# Variants of a minibinder against an AbiEi family antitoxin protein

The target was a type IV toxin-antitoxin system AbiEi family antitoxin domain-containing protein from Eggerthellaceae.

Target sequence: MTYYDDIFEVASDNFGLITTAQARELGIAKEELSKLQARGKLKRIGHGVYRIKHHVPSALDVYADAVALVGPEAYVFGHSVLTMLNLASVNPDTIAIGTPKRVRKSLPAHIEAVQRPSGDATTIYEGIPSMTVADAVLFCRGRIMPDRLGEALHDAAEQGLVTNRDFNEIAKELA

Starting minibinder: YDKIFIKIYKELEEGKFKKSYVAYIYIFKLIRKREFESAKILLELILEYMKESKNLSLVYMFKQLYKKAS

The two are predicted to dock like this:
Amino acid sequence: MTYYDDIFEVASDNFGLITTAQARELGIAKEELSKLQARGKLKRIGHGVYRIKHHVPSALDVYADAVALVGPEAYVFGHSVLTMLNLASVNPDTIAIGTPKRVRKSLPAHIEAVQRPSGDATTIYEGIPSMTVADAVLFCRGRIMPDRLGEALHDAAEQGLVTNRDFNEIAKELA
Amino acid sequence: YDKIFIKIYKELEEGKFKKSYVAYIYIFKLIRKREFESAKILLELILEYMKESKNLSLVYMFKQLYKKAS
């Protein structure tokens, strides 16, 4: 088994991503990741984060990258949930990421990391850790026009991204 | 079942499961060899073990393997 085969197996269900922490658990030194990057087998996404060459591009890659760069407990947050799921277009130049941990590392300018209370409810949308759509709509009150939030909520309900109970409660709060 | 399977199984029963990415690769190889029943046994235990995990990307990775084994 080569180092690349191990990397491919871990990365294949995670948007092609491998981190130095994941590699270390597998017995792969970070120098081996650098060698693979130098040989064009990996692309460096940022500090400690690489992508395999054979990754099929996805519109969600930029969100997967942002989560990986922030940490294993990171999730897409606030308005970025709605943008990621094509429910609304708000400030597409930045990606908001929540995490329960203190963020001490330098991040790319387009990533806005926010420390959140431990125990926040999160979910997974198409393989991306995320704040729920229901919470994201409520978070965006006063940040997005109410008519646009109403449309986002209806679209989310049609896609099964919110329960009927949450839809009804949130619709009242938007009114 | 081989020694690796038994080790993972016991670690899950004892609440000592820590080498998640090592287990991921082992199960990936079980699926590649079409040993789906063995893969499903471990995956069901892992997903229950990780029910409240905050590492949602890793949970997703195991769920994708579960789909492949089903």

All structures and changes in binding described here were predicted by a computer model, and none was measured.

1. Y21L replaced a tyrosine in the binder's second helix that lay against the target's Gln22, Glu25 and Leu26 and made a backbone hydrogen bond to Glu25. The variant ranked far better and became the working design. Leucine kept those contacts and also reached target Val10. A compact, branched hydrocarbon probably fitted the nonpolar patch around Val10 and Leu26 better than a long aromatic side chain.

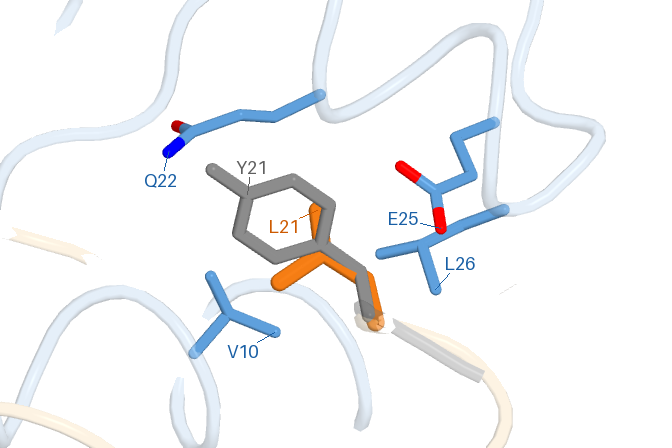
Y21L, with the old side chain in gray, the new one in orange, and target Val10, Gln22, Glu25 and Leu26 in blue. The close-ups each come from a single predicted structure, whose polar contacts are dashed; the text goes by what most predictions agree on, which may be fewer bonds.

2. S20P and E35D came together. Binder Ser20, at the start of the second helix, made a backbone hydrogen bond to target Glu25, while Glu35 sat in a loop with no lasting target contact. The modelled interaction got stronger, and both changes were kept. Pro20 rested against Glu25 without the hydrogen bond, and Asp35 stayed out of the interface. Proline may have steadied the first turn of the helix, though this variant could not separate the two changes.

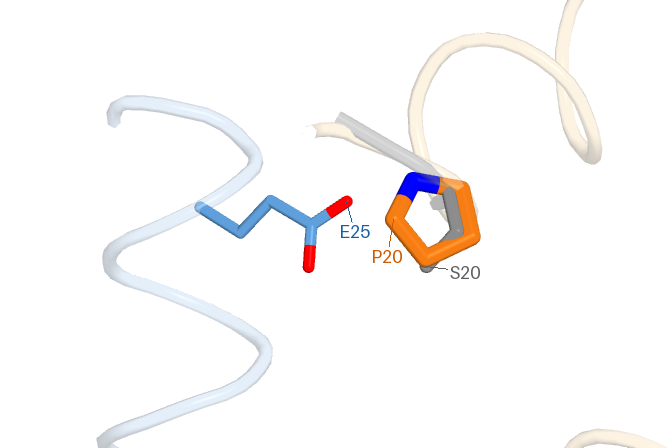
S20P beside target Glu25.

3. K19I changed the loop residue just before that helix, a lysine that leaned on target Glu25. This variant ranked far worse, so Lys19 stayed. Isoleucine only grazed the glutamate. A long, positively charged side chain plausibly suited this acidic neighbour better than a short, nonpolar one, although the lysine had shown no salt bridge.

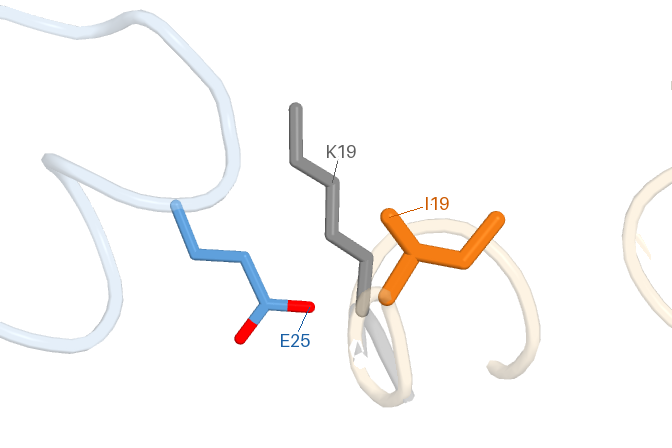
K19I beside target Glu25.

4. R32M removed an arginine in the second helix that formed a salt bridge with target Glu9. The ranking hardly moved, and the working design kept Arg32. Methionine found no regular partner on the target. The salt bridge apparently added little, as often happens with surface ion pairs that compete with water.

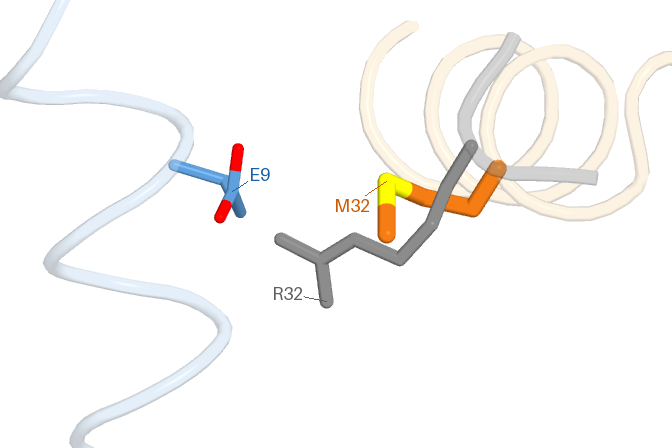
R32M with target Glu9.

5. In the binder's fourth helix, Y60M replaced a tyrosine that lay across target Ile124, Glu126 and Gly127. The modelled interaction became much weaker, and the change was dropped. Methionine still met Ile124 and Gly127 but lost Glu126. The broad, rigid ring probably covered this strand and loop in a way that a thin, flexible chain could not.

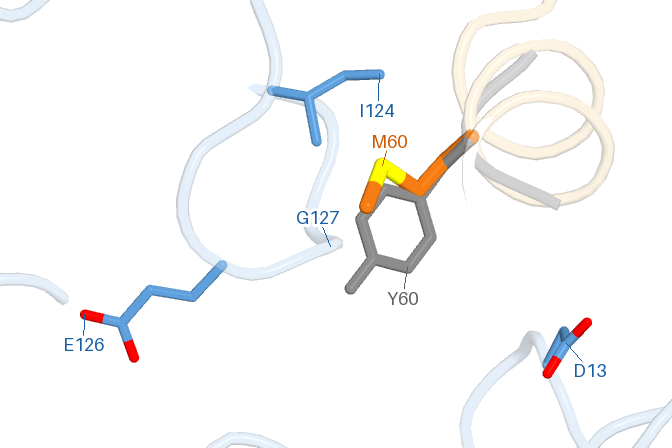
Y60M with target Asp13, Ile124, Glu126 and Gly127.

6. I25N was paired with N55W. Binder Ile25, in the second helix, touched target Asp6, Val10 and Leu26, and binder Asn55, in a loop, touched target Pro72. The pair ranked worse, and neither change was kept. Trp55 still met Pro72, whereas Asn25 only brushed Asp6, Glu9, Val10 and Leu26. Placing a polar amide over the nonpolar patch was a likely cost, but the bulky tryptophan may have contributed.

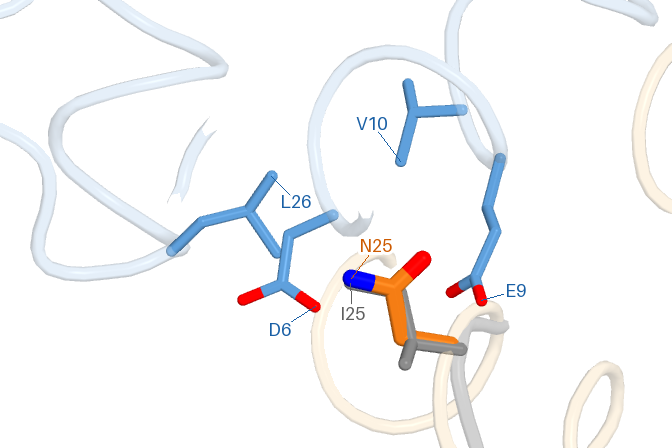
I25N with target Asp6, Glu9, Val10 and Leu26.

7. P20L exchanged the proline resting on target Glu25 for leucine. The modelled interaction weakened, so Pro20 remained. Leucine made a backbone hydrogen bond to Glu25, as serine had, while binder Ile25 gained contact with target Glu9 and lost Leu26. This suggested that proline's restraint on the backbone was worth more than the hydrogen bond, perhaps because it helped seat the helix.

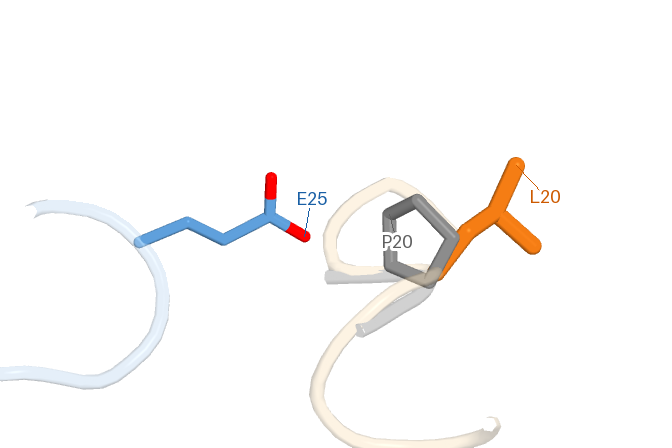
P20L beside target Glu25.

8. L21Y put tyrosine back where leucine touched target Val10, Gln22, Glu25 and Leu26, this time next to binder Pro20. It ranked worse, and Leu21 was retained. Tyrosine added a hydrogen bond to Gln22 but lost Val10. Nearby, binder Val22 gained a backbone hydrogen bond to Glu25, and Pro20 lost its contact there. The added hydrogen bonds seemingly did not make up for the poorer nonpolar fit.

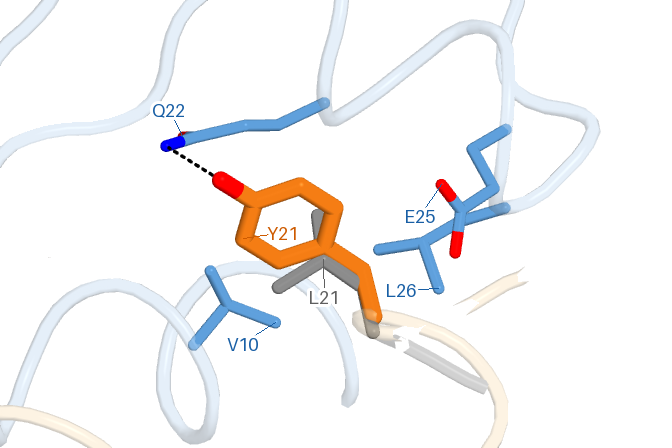
L21Y with target Val10, Gln22, Glu25 and Leu26.

9. L21K placed a lysine at the same site, where leucine sat between target Val10, Gln22, Glu25 and Leu26. The variant ranked far worse and was set aside. The model could not place this binder reliably, so no new contacts could be read. A charged group was probably costly to bury against Val10 and Leu26, even with Glu25 nearby.

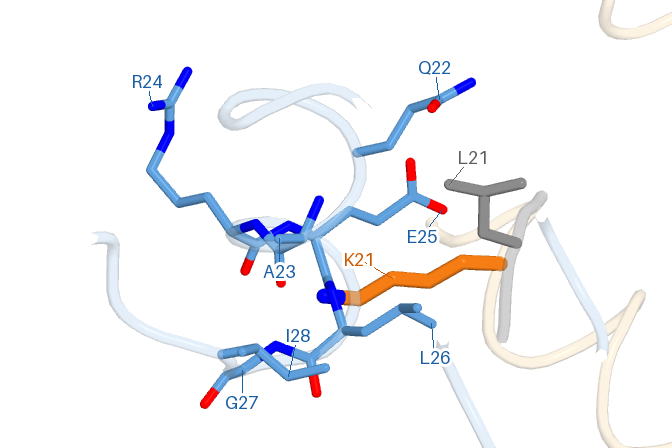
L21K laid onto the working design's pose, with target residues Gln22 through Ile28.

10. K19N and L21H together altered the lysine beside target Glu25 and the leucine on the patch around target Val10 and Leu26. The modelled interaction got much weaker, and both were discarded. The binder adopted a different pose: Asn19 still touched Glu25, but His21 lay against target Ile124 and Pro129 and hydrogen-bonded to the backbone of Gly127. Losing leucine may have unmoored the helix, though either change could have played a part.

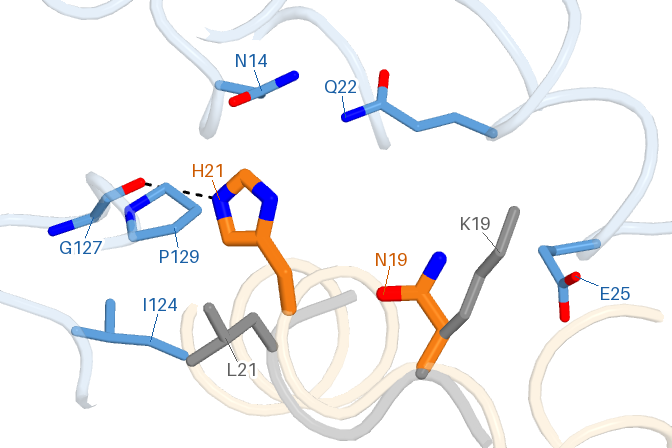
L21H and K19N, with the old binder laid onto the new pose, beside target Asn14, Gln22, Glu25, Ile124, Gly127 and Pro129.

11. L21N came with N55Y, changing the leucine that reached target Val10 and Leu26 and the loop asparagine next to target Pro72. The result ranked far worse, leaving the working design as it was. No dependable pose emerged, so contacts could not explain the drop. A small polar residue at binder position 21 was a reasonable suspect, but the effect of Tyr55 was not isolated.

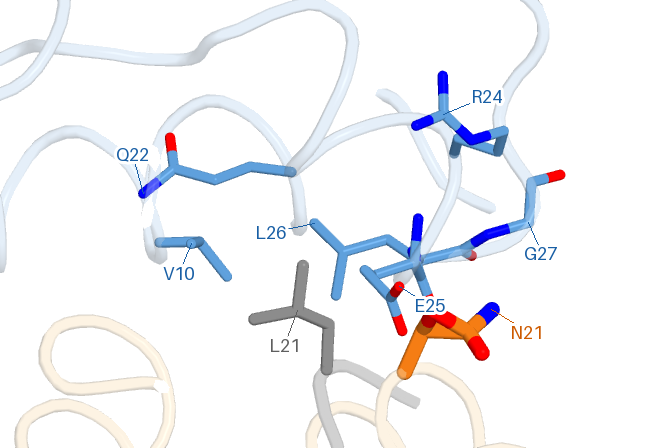
L21N with target Val10, Gln22, Arg24, Glu25, Leu26 and Gly27.

12. F28K replaced a phenylalanine in the second helix that lay against target Glu9. The modelled interaction got much stronger, and this became the working design. Lysine stayed against Glu9, hydrogen-bonded to its backbone and formed salt bridges with Glu9 and Asp13. Elsewhere, binder Tyr24 settled against Asp13 and Ile25 against Glu9, while binder Met61 and Gln64 lost Asp13 and Tyr60 lost target Glu126. A flexible, positive side chain probably matched this acidic helix face much better than an uncharged ring.

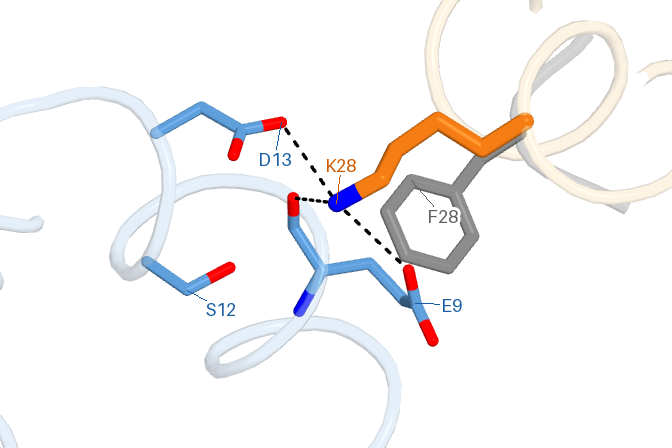
F28K with target Glu9, Ser12 and Asp13.

13. P20E and K28A replaced the proline on target Glu25 and the lysine bridging target Glu9 and Asp13. This combination ranked worse and was not carried forward. Ala28 touched Glu9 without any of lysine's polar bonds. Glu20 made a backbone hydrogen bond to Glu25 but brought its own negative charge close. Among other shifts, binder Lys19 lost Glu25 and Lys68 gained a salt bridge to Asp13. Both charge repulsion and the loss of Lys28 could have mattered.

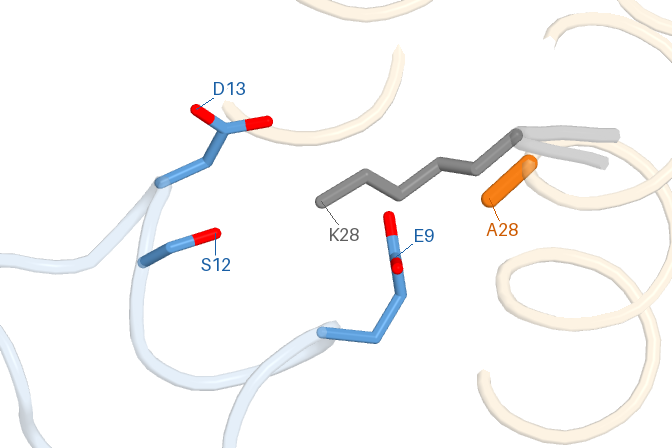
K28A with target Glu9, Ser12 and Asp13.

14. R34G removed the side chain of a binder loop arginine that had no persistent contact with the target. The modelled interaction was essentially unchanged, and Arg34 stayed. Glycine likewise had no partner, so the position was probably too far from the interface to matter much.

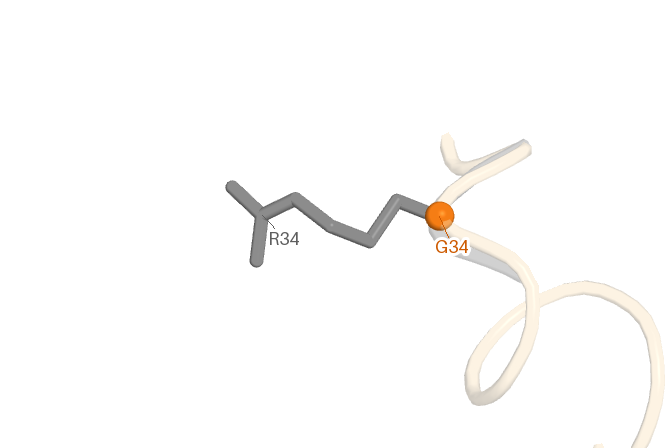
R34G, with no target residue near enough to be drawn.

15. V22I enlarged a valine in the binder's second helix that only skimmed target Glu25 and Leu26. The variant ranked about the same and was not adopted. Isoleucine made fuller contact with Leu26, but a little more packing at the edge of the patch seemed to offer no advantage.

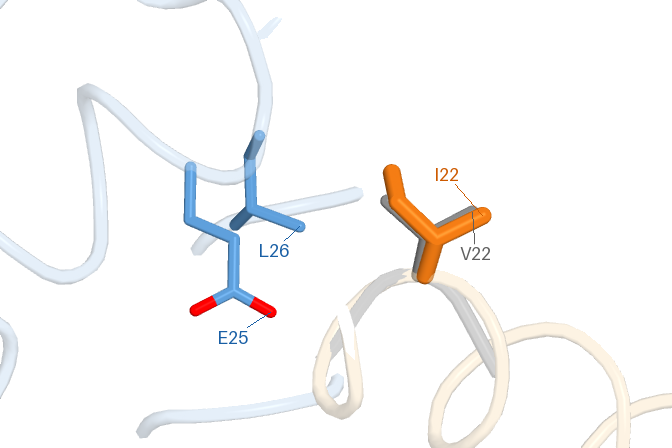
V22I with target Glu25 and Leu26.

16. S57A took the hydroxyl off a serine in the fourth helix that lightly touched target Asn14, Ile124, Gly127 and Pro129. The ranking held level, and Ser57 was retained. Alanine sat against Pro129, and binder Tyr60 regained target Glu126. Either small side chain appeared to be acceptable in this space.

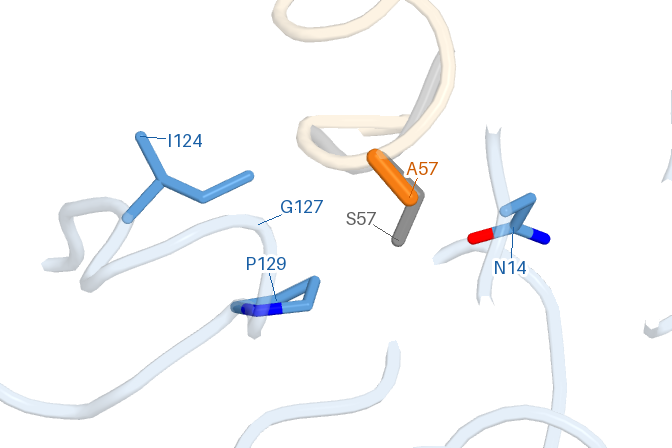
S57A with target Asn14, Ile124, Gly127 and Pro129.

17. L21T substituted threonine for the leucine contacting target Val10, Gln22, Glu25 and Leu26. The modelled interaction weakened sharply, so Leu21 stayed. Threonine added a hydrogen bond to Glu25 but did not reach Val10. Binder Val22 gained Leu26, while Lys19 lost its packing against Glu25, as did Ile25 and Lys28 against target Glu9. As with tyrosine, extra hydrogen bonding seemed a poor trade for leucine's nonpolar fit.

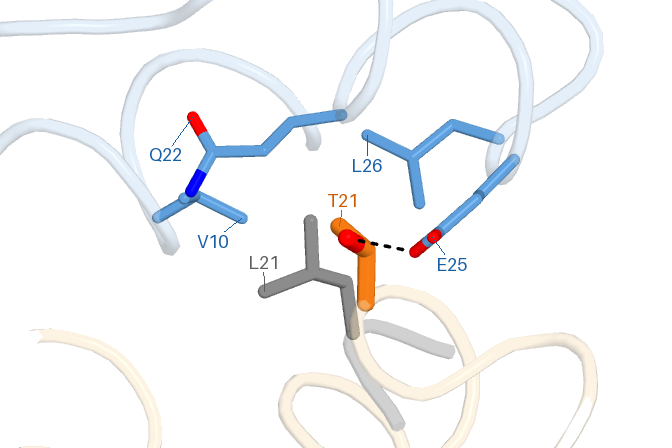
L21T with target Val10, Gln22, Glu25 and Leu26.

18. K29A shortened a lysine in the second helix that made only glancing contact with target Met1. It ranked neither better nor worse, and Lys29 was kept. Alanine had no consistent target contact, while binder Lys54 gained a hydrogen bond to the backbone of target Ser118 and Tyr60 regained Glu126. The contact with the end of the target chain probably contributed little.

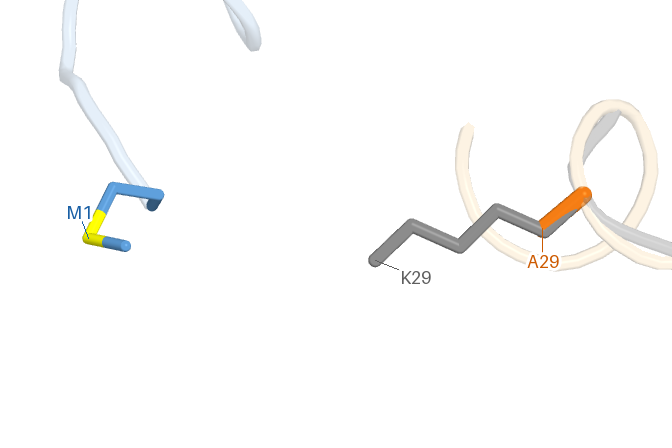
K29A with target Met1.

The best design overall was variant 12, which carried S20P, Y21L, F28K and E35D. It ranked far better than the start, and its interface was predicted with confidence.

Final sequence: YDKIFIKIYKELEEGKFKKPLVAYIYIKKLIRKRDFESAKILLELILEYMKESKNLSLVYMFKQLYKKAS

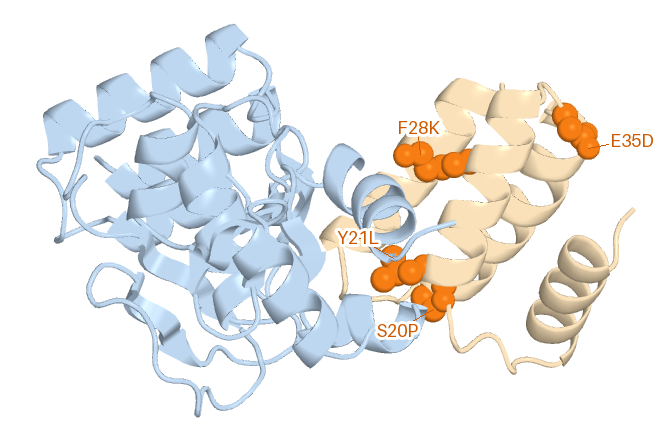
The whole final complex, with the target in pale blue, the binder in pale orange and the side chains that differ from the start as orange spheres.

The predictions favored a binder whose second helix covered the target's nonpolar Val10 and Leu26 and offered positive charge to the acidic residues nearby. Leucine at binder position 21 was the clearest preference, outranking tyrosine, threonine and lysine in single changes. Ile25 shared that patch, and Tyr24 touched Val10 while hydrogen-bonding to target Asp13. Lysine was strongly preferred over phenylalanine at position 28, facing target Glu9 and Asp13, and over isoleucine at position 19, beside target Glu25. Proline was favored at position 20, where the helix began.

On the binder's fourth helix, the predictions preferred aromatic Tyr60 to methionine against target Ile124 and Gly127. Binder Leu56, on target Thr122 to Ile124 and Pro129, and Met61, on target Val10 and Asn14, supplied further packing but were never varied. The changes tried at binder positions 22, 29, 32, 34 and 57 made little difference. The rankings argued against polar or bulky residues at position 21 and against giving up nonpolar fit for an extra hydrogen bond. With less certainty, because the changes came in pairs, they also argued against a polar residue at position 25 and a negative charge beside target Glu25.